Engineer: An exposed tryptophan sits in a loop just before a cysteine on our target, a thioredoxin family protein. We have a 70-residue minibinder against it.

Target: MTTLKAHYDNGLTLEQYLDHMKVNKDEMLAIYNAFQVPDDARLQEIKDKNLKAIVITEDWCGDAMVNIPVLMHIAEAARIDLRFSLRDDNLELMDQYLTNGTARSIPIFVFLDDTDHQYAVWGPRAQVVQDYVTEVRQGLPSKDAPDFEEKQKEVHHTIHEKYKNTPEFWDEIYNSIVERLIHL

Starting binder: QSSSGSSSSSTRKLIKKLKNAFRKNEGFDDDEIYYFFYIADQIEQGDDSALDFLSPSQQAFFRALMEALR

In silico complex, binder last:
């Protein structure tokens, strides 16, 4: 079994992940550029923990598009070194972080302390965002319905636009990640 | 307005089979299914380079499935 340290060391740097991205890159960077990090004393507390993180992700994932730019700001302010592991190339790692014990949901942020042990895990969504997604997805018909593809496109578009255009969601994501890192 | 590519009858039939396989697969994330439908549409319009947007394992799955349904 590959250690968390080895997974971190084998991960892509931020520059390599950005060069890898073929989908959602401009949208992710637009969120990054628009998000303003609050003046938050908790960021210094996190900095003092000397953390690094593995980001389990794929560029096609809308949750990755909205969560990673917020994480990038936290990491810059709190000096957290990031490495990116593509889910589909790293299923051994992914399967250690299943959502509800079954789902390979992404993104997952695995934070390591300065001894390379797991410090905290966050993802795939802040609760407010999860509640929104659950509500919108109630409109999907069964996968066998004749209008499934049409409704799937509409739901995807609705959520994707909400993520891009809702700074309040970015604030909720920010607080959710920071709270996870402080309350351990 | 002439952006839609023409496709052969066999290509349209293949893409229809492909989309049916995607909707029946219980293991795909909803964003994955959306993206697979999008890529299938691009291939139907004659843009085989659309597969380059997929991860290597997704490409392998896509190609194997297309071959099986041919």
């Amino acid at each position: 079994m590959t250690t968390l340290k080895a997974h971190y060391d084998n991960g892509l740097t931020l520059e390599q992940y950005l060069d890898h991205m073929k989908v959602n890159k401009d949208e992710m960077l637009a969120i990054y550029n628009a998000f303003q990090v609050p003046d938050d004393a908790r960021l210094q507390e996190i900095k003092d923990k000397n953390l690094k993180a593995i980001v389990i992700t794929e560029d096609w994932c809308g949750d990755a598009m909205v969560n990673i730019p917020v994480l990038m700001h936290i990491a810059e302010a709190a000096r957290i070194d990031l490495r990116f592991s593509l889910r589909d190339d790293n299923l051994e790692l992914m399967d250690q972080y299943l959502t509800n014990g079954t789902a390979r949901s992404i993104p997952i942020f695995v934070f390591l302390d300065d001894t390379d042990h797991q410090y905290a895990v966050w993802g795939p969504r802040a609760q407010v965002v999860q509640d929104y997604v659950t509500e919108v997805r109630q409109g999907l018909p069964s996968k066998d319905a004749p209008d499934f593809e049409e409704k799937q496109k509409e739901v995807h578009h609705t959520i994707h636009e909400k993520y891009k255009n809702t700074p309040e969601f970015w604030d909720e994501i920010y607080n959710s990640i920071v709270e996870r890192l402080i309350h351990l | 307005q002439s952006s839609s590519g023409s496709s052969s009858s066999s290509t349209r039939k293949l893409i229809k089979k492909l989309k049916n396989a995607f909707r029946k697969n219980e293991g795909f994330d909803d964003d994955e299914i959306y993206y697979f439908f999008y890529i299938a549409d691009q291939i139907e319009q004659g843009d085989d380079s659309a597969l380059d947007f997929l991860s290597p394992s997704q490409q392998a799955f896509f190609r194997a499935l297309m071959e099986a349904l041919r």

How certain is what follows?

Analyst: All structures and outcomes are computed: plausible, but untested by experiment.

Engineer: What does E32N, in the binder's second helix, do?

Analyst: Computed binding goes down. Glu32 lies against the target's Trp60 and forms a salt bridge with its Arg87. Asparagine is shorter and neutral, so losing that pairing may be the cost, but the variant's placement is too uncertain to tell.

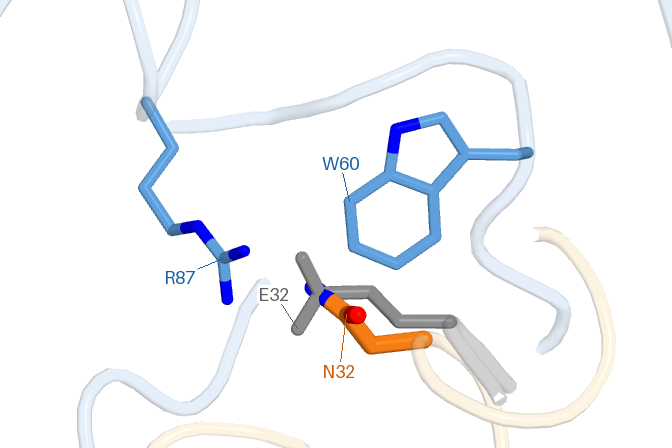
E32N beside the target's Trp60 and Arg87, with the old side chain gray, the new one orange and target residues blue. Each close-up shows one of several predicted models, with close polar atoms joined by dashes; the text follows the consensus of the predictions, so the two can differ.

Engineer: And I33L with Y35F, in the same helix?

Analyst: The pair is predicted to boost binding, and becomes the parent sequence. Ile33 only grazes the target's Lys143 and Phe148, while leucine settles against both. Phe35 keeps tyrosine's contacts with the target's Val23 and Trp60. Closer nonpolar packing may explain the gain, though neither mutation is isolated.

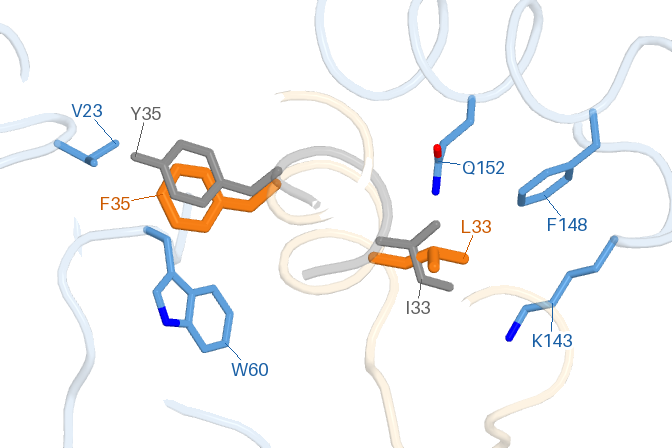
I33L and Y35F with the target's Val23, Trp60, Lys143 and Phe148.

Engineer: What about D30E and F35H?

Analyst: Computed binding holds about level, so the parent sequence stays. Glu30 still touches the target's Arg137 but loses aspartate's salt bridge, and His35 keeps Trp60 but not Val23. A new hydrogen bond from binder Ser57 to target Asp89 might compensate.

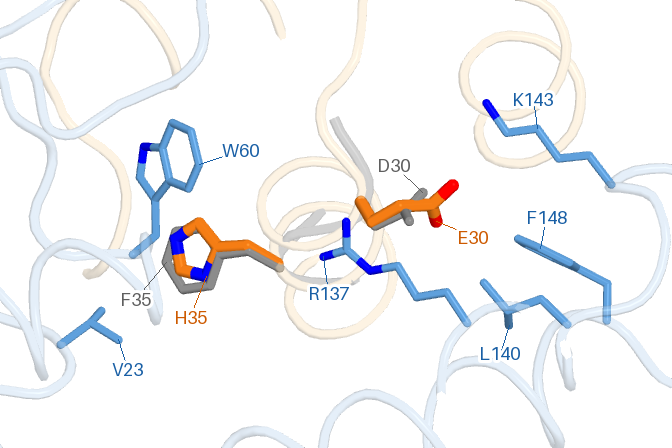
D30E and F35H with the target's Val23, Trp60 and Arg137.

Engineer: F53L, in the third helix?

Analyst: Computed binding goes up, and Leu53 is carried forward. Phenylalanine rests against the target's Lys22 and Val23, whereas the smaller leucine only brushes them. These contacts don't explain the gain.

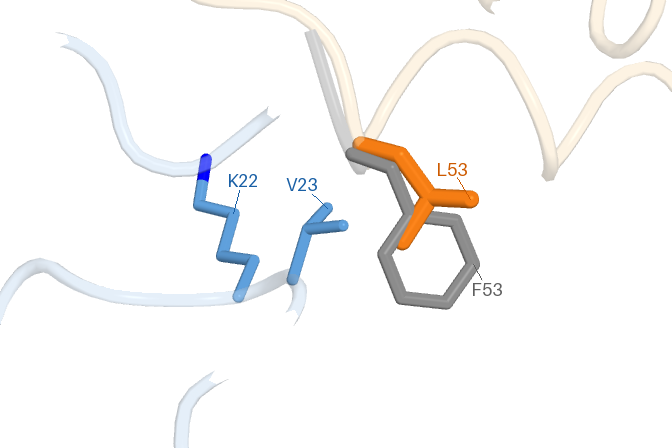
F53L near the target's Lys22 and Val23.

Engineer: Back in the second helix, D31I with Y34S?

Analyst: They are predicted to diminish binding sharply. Binder Asp31 nestles against the target's Trp60 and Cys61 and hydrogen-bonds to its Gly62 backbone, while Tyr34 covers its Gln152, Lys153 and His156. Isoleucine's side chain cannot hydrogen-bond and serine offers little surface, so either could hurt. The variant has no reliable placement.

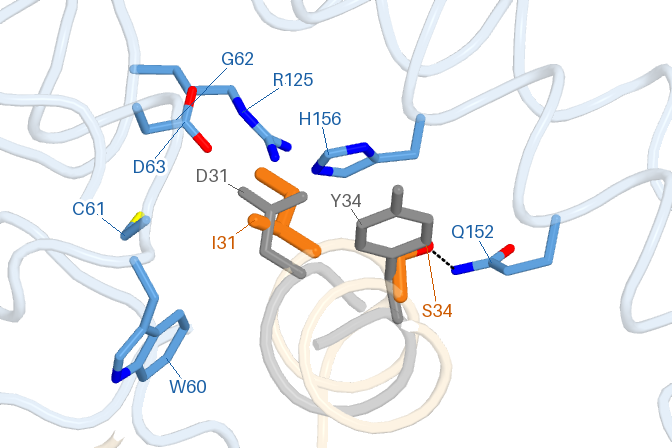
D31I and Y34S with the target's Trp60, Cys61, Gly62 and His156.

Engineer: How do E32A and L33E fare?

Analyst: Computed binding drops. Ala32 still touches Trp60 but cannot pair with Arg87. Glu33 gains a salt bridge to the target's Lys143 and a hydrogen bond to its Gln152, but gives up leucine's contact with Phe148. The new polar links apparently don't repay the losses.

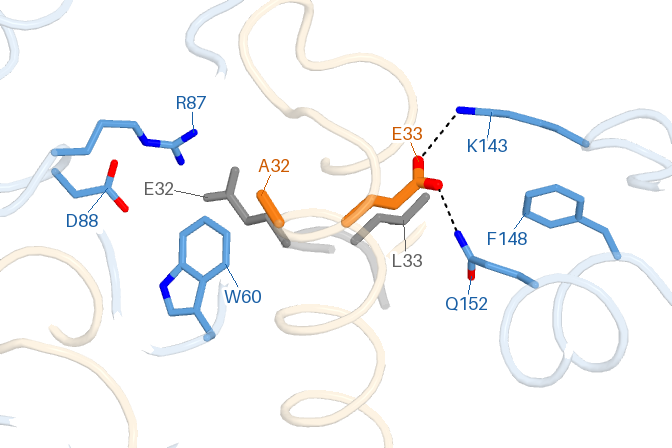
E32A and L33E with the target's Trp60, Arg87, Lys143 and Phe148.

Engineer: D52E, in the third helix?

Analyst: Predicted binding hardly moves, so Asp52 stays. Either residue makes a backbone hydrogen bond to the target's Lys22, which probably makes side-chain length unimportant.

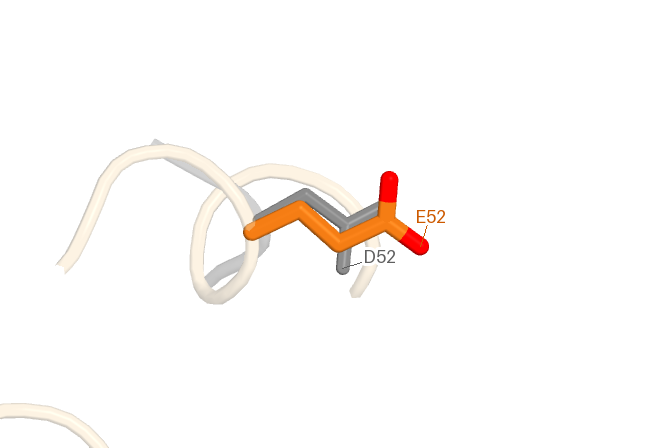
D52E, with no target residue near enough to be drawn.

Engineer: L33F, along with Q58M in the fourth helix?

Analyst: There is no real change in computed binding, and neither is kept. Phe33 retains leucine's contacts and adds Gln152, while Met58 trades glutamine's hydrogen bond to the target's Asp88 for simple contact. The effects may cancel, or both be small.

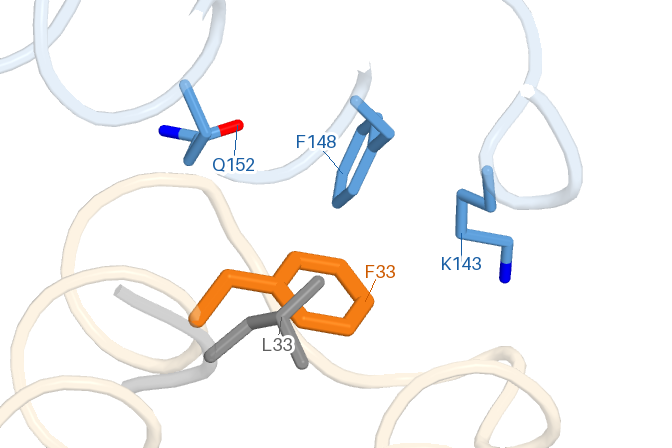
L33F with the target's Lys143, Phe148 and Gln152.

Engineer: D30E with F37Y, both in the second helix?

Analyst: Computed binding stays roughly where it is. Glu30 again forfeits the Arg137 salt bridge. Phe37 meets the target's Phe148, Glu149 and Gln152, while tyrosine keeps only Glu149. The contacts don't show why these losses are tolerated.

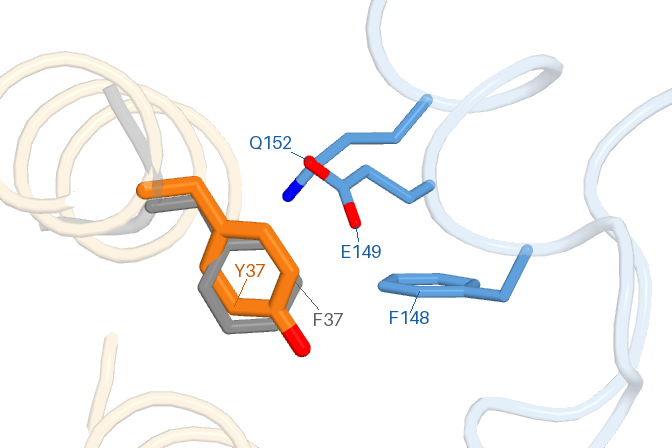
F37Y with the target's Phe148, Glu149 and Gln152.

Engineer: Y34M, plus S55T in the loop after the third helix?

Analyst: This variant is predicted to diminish binding. Met34 keeps Lys153 and His156 but loses Gln152. Ser55 has no lasting target contact, whereas threonine touches the target's Asp88 and hydrogen-bonds to it. I suspect the missing flat ring at 34, though the mutations aren't separated.

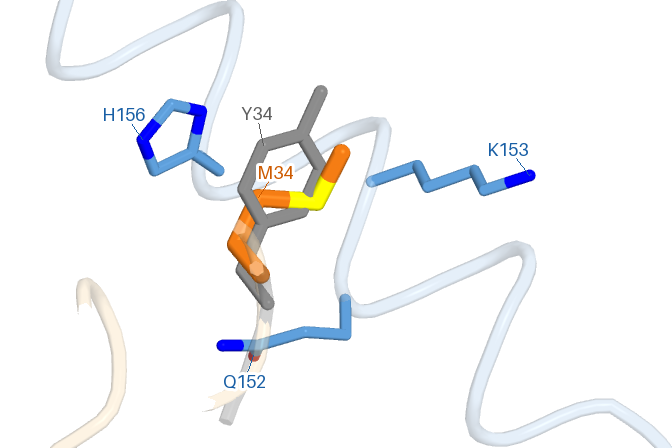
Y34M with the target's Gln152, Lys153 and His156.

Engineer: Y34R and F35Y?

Analyst: Computed binding goes down steeply. Arg34 hydrogen-bonds to His156 but leaves Lys153, whose positive charge may repel it. Tyr35 keeps the same partners as phenylalanine, yet restores a hydroxyl beside nonpolar surface. Both could contribute.

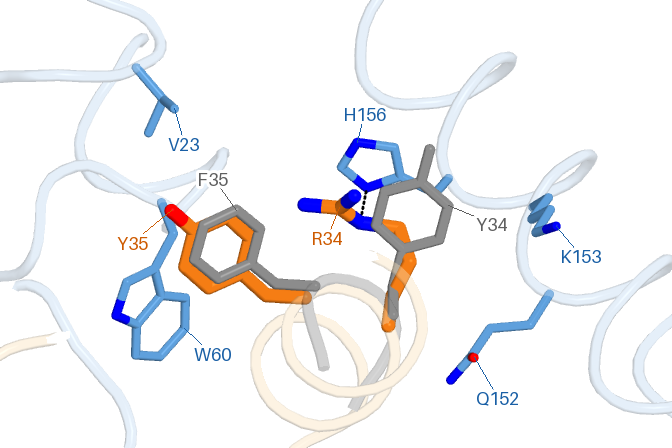
Y34R and F35Y with the target's Val23, Trp60, Lys153 and His156.

Engineer: What happens with F35M and S55T?

Analyst: Up goes computed binding, and both enter the parent sequence. Met35 keeps Val23 and Trp60, and its flexible chain may fit them better than a rigid ring. Thr55 again bonds to Asp88, and binder Asp31 gains contact with His156. Threonine also appears in a weaker variant, so it doesn't guarantee a gain.

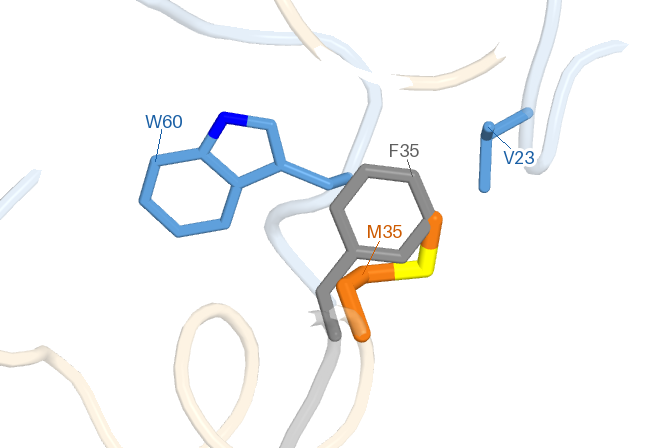
F35M with the target's Val23 and Trp60.

Engineer: From there, D30E and M35H?

Analyst: They are predicted to diminish binding. Glu30 loses the Arg137 salt bridge and a backbone hydrogen bond to Gln152, and the more polar His35 lets go of Val23. The same residues make little difference against the Phe35 parent sequence, so methionine may give more to lose.

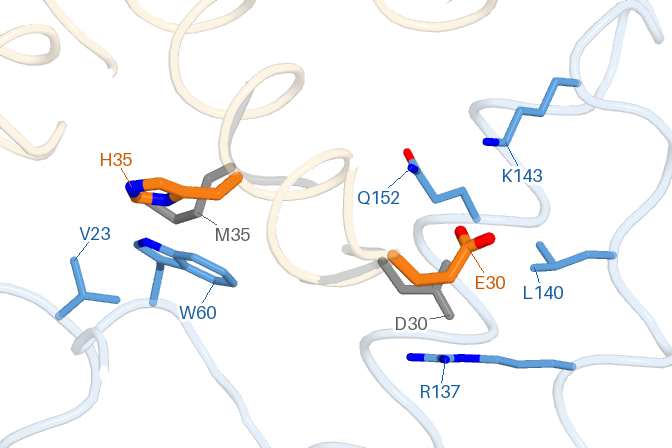
D30E and M35H with the target's Val23, Trp60, Arg137 and Gln152.

Engineer: And M35H with Y34F?

Analyst: The fall in computed binding is large. Phe34 preserves tyrosine's contacts with Lys153 and His156, but His35 again misses Val23. Binder Asp31 and Thr55 also loosen against His156 and Asp88, respectively.

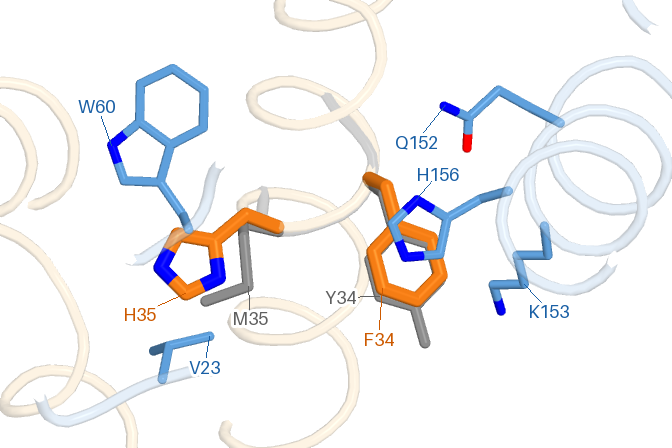
Y34F and M35H with the target's Val23, Trp60, Lys153 and His156.

Engineer: What of D30E with Y34F?

Analyst: Predicted binding is about unchanged. Glu30 swaps the Arg137 salt bridge for a further hydrogen bond to Gln152, and Phe34 keeps its partners. Since these are tolerated together, M35H is the likely cause of the preceding two declines.

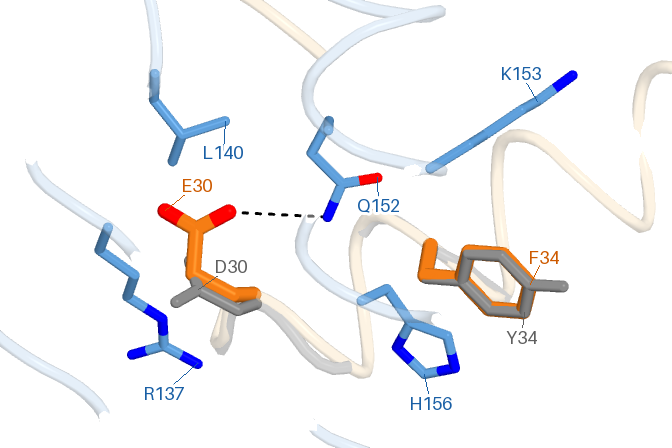
D30E and Y34F with the target's Arg137, Gln152, Lys153 and His156.

Engineer: D31E alone?

Analyst: It is predicted to diminish binding greatly. Glutamate retains Trp60, Cys61 and the Gly62 hydrogen bond, and like aspartate lies near the target's negative Asp63. But it loses His156, including a hydrogen bond present in this parent sequence. The charge is identical, so length seems decisive.

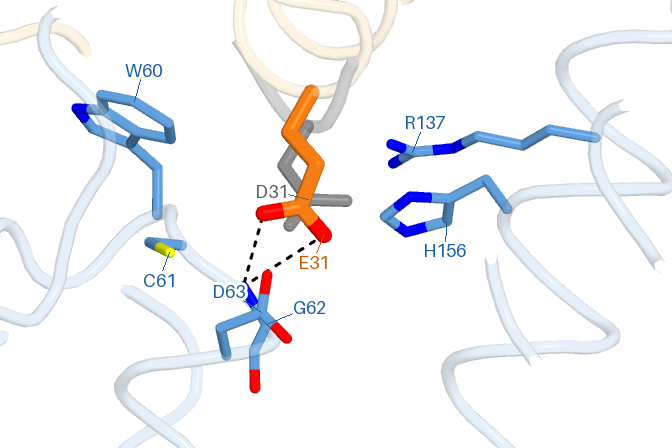
D31E with the target's Trp60, Cys61, Gly62, Asp63 and His156.

Engineer: Y34F alone?

Analyst: Computed binding is essentially the same, and Tyr34 remains. Either ring lies against Lys153 and His156, suggesting the hydroxyl is dispensable.

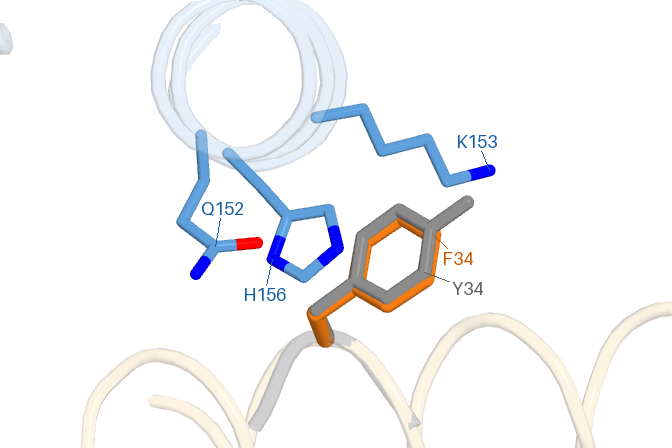
Y34F with the target's Gln152, Lys153 and His156.

Engineer: T55R, in the loop?

Analyst: Computed binding plunges. Arginine touches the target's His20 and forms salt bridges with its Glu58 and Asp89, but abandons Asp88, and binder Leu53 loses Val23. The long side chain may disturb the local fit, and exposed salt bridges often repay little.

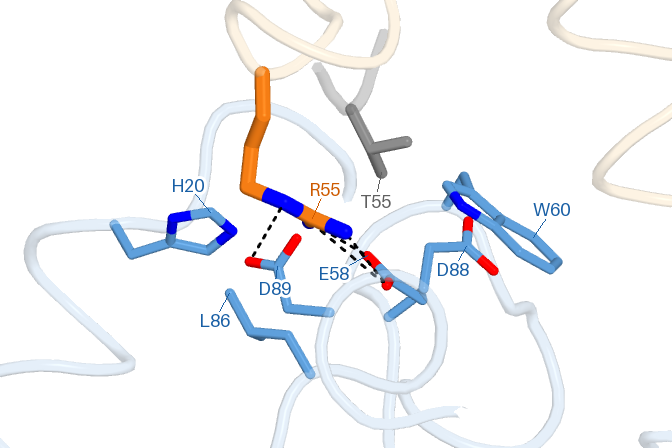
T55R with the target's His20, Glu58, Asp88 and Asp89.

Engineer: Which design comes out best?

Analyst: The one carrying I33L, Y35M, F53L and S55T. Its predicted binding is far above the start's, and its interface is modelled with confidence.

Final binder: QSSSGSSSSSTRKLIKKLKNAFRKNEGFDDDELYMFFYIADQIEQGDDSALDLLTPSQQAFFRALMEALR

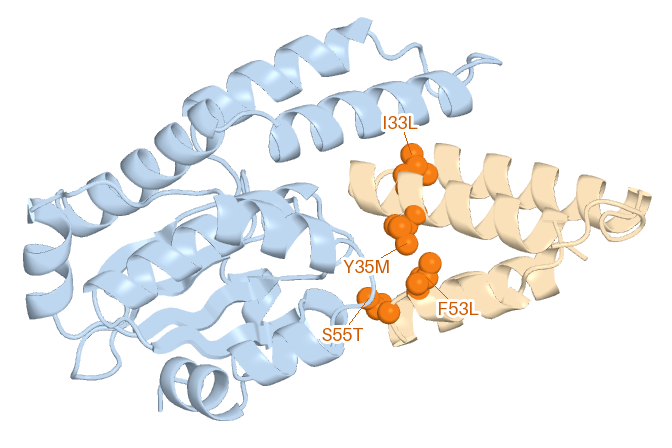
The final complex, with the target pale blue, the binder pale orange and side chains that differ from the start as orange spheres.

Engineer: So what does this target want from a binder?

Analyst: The predictions favor a second helix that surrounds the target's Trp60 and extends to its Phe148–His156 stretch. They favor a short aspartate at binder position 31, reaching the target's Gly62 and His156, and glutamate at 32 for its Arg87. Position 33 suits leucine or phenylalanine against Phe148, 34 an aromatic ring against Lys153 and His156, and 35 methionine against Val23 and Trp60. Outside that helix, they favor leucine at 53 and a compact threonine at 55 beside Asp88. Positions 30 and 52 tolerate either acid.

They argue against lengthening Asp31, neutralizing Glu32, removing the ring at 34, and putting histidine in place of Met35. New charges at 33, 34 and 55 all accompany lower computed binding, so avoid trading a close fit for an extra polar bond.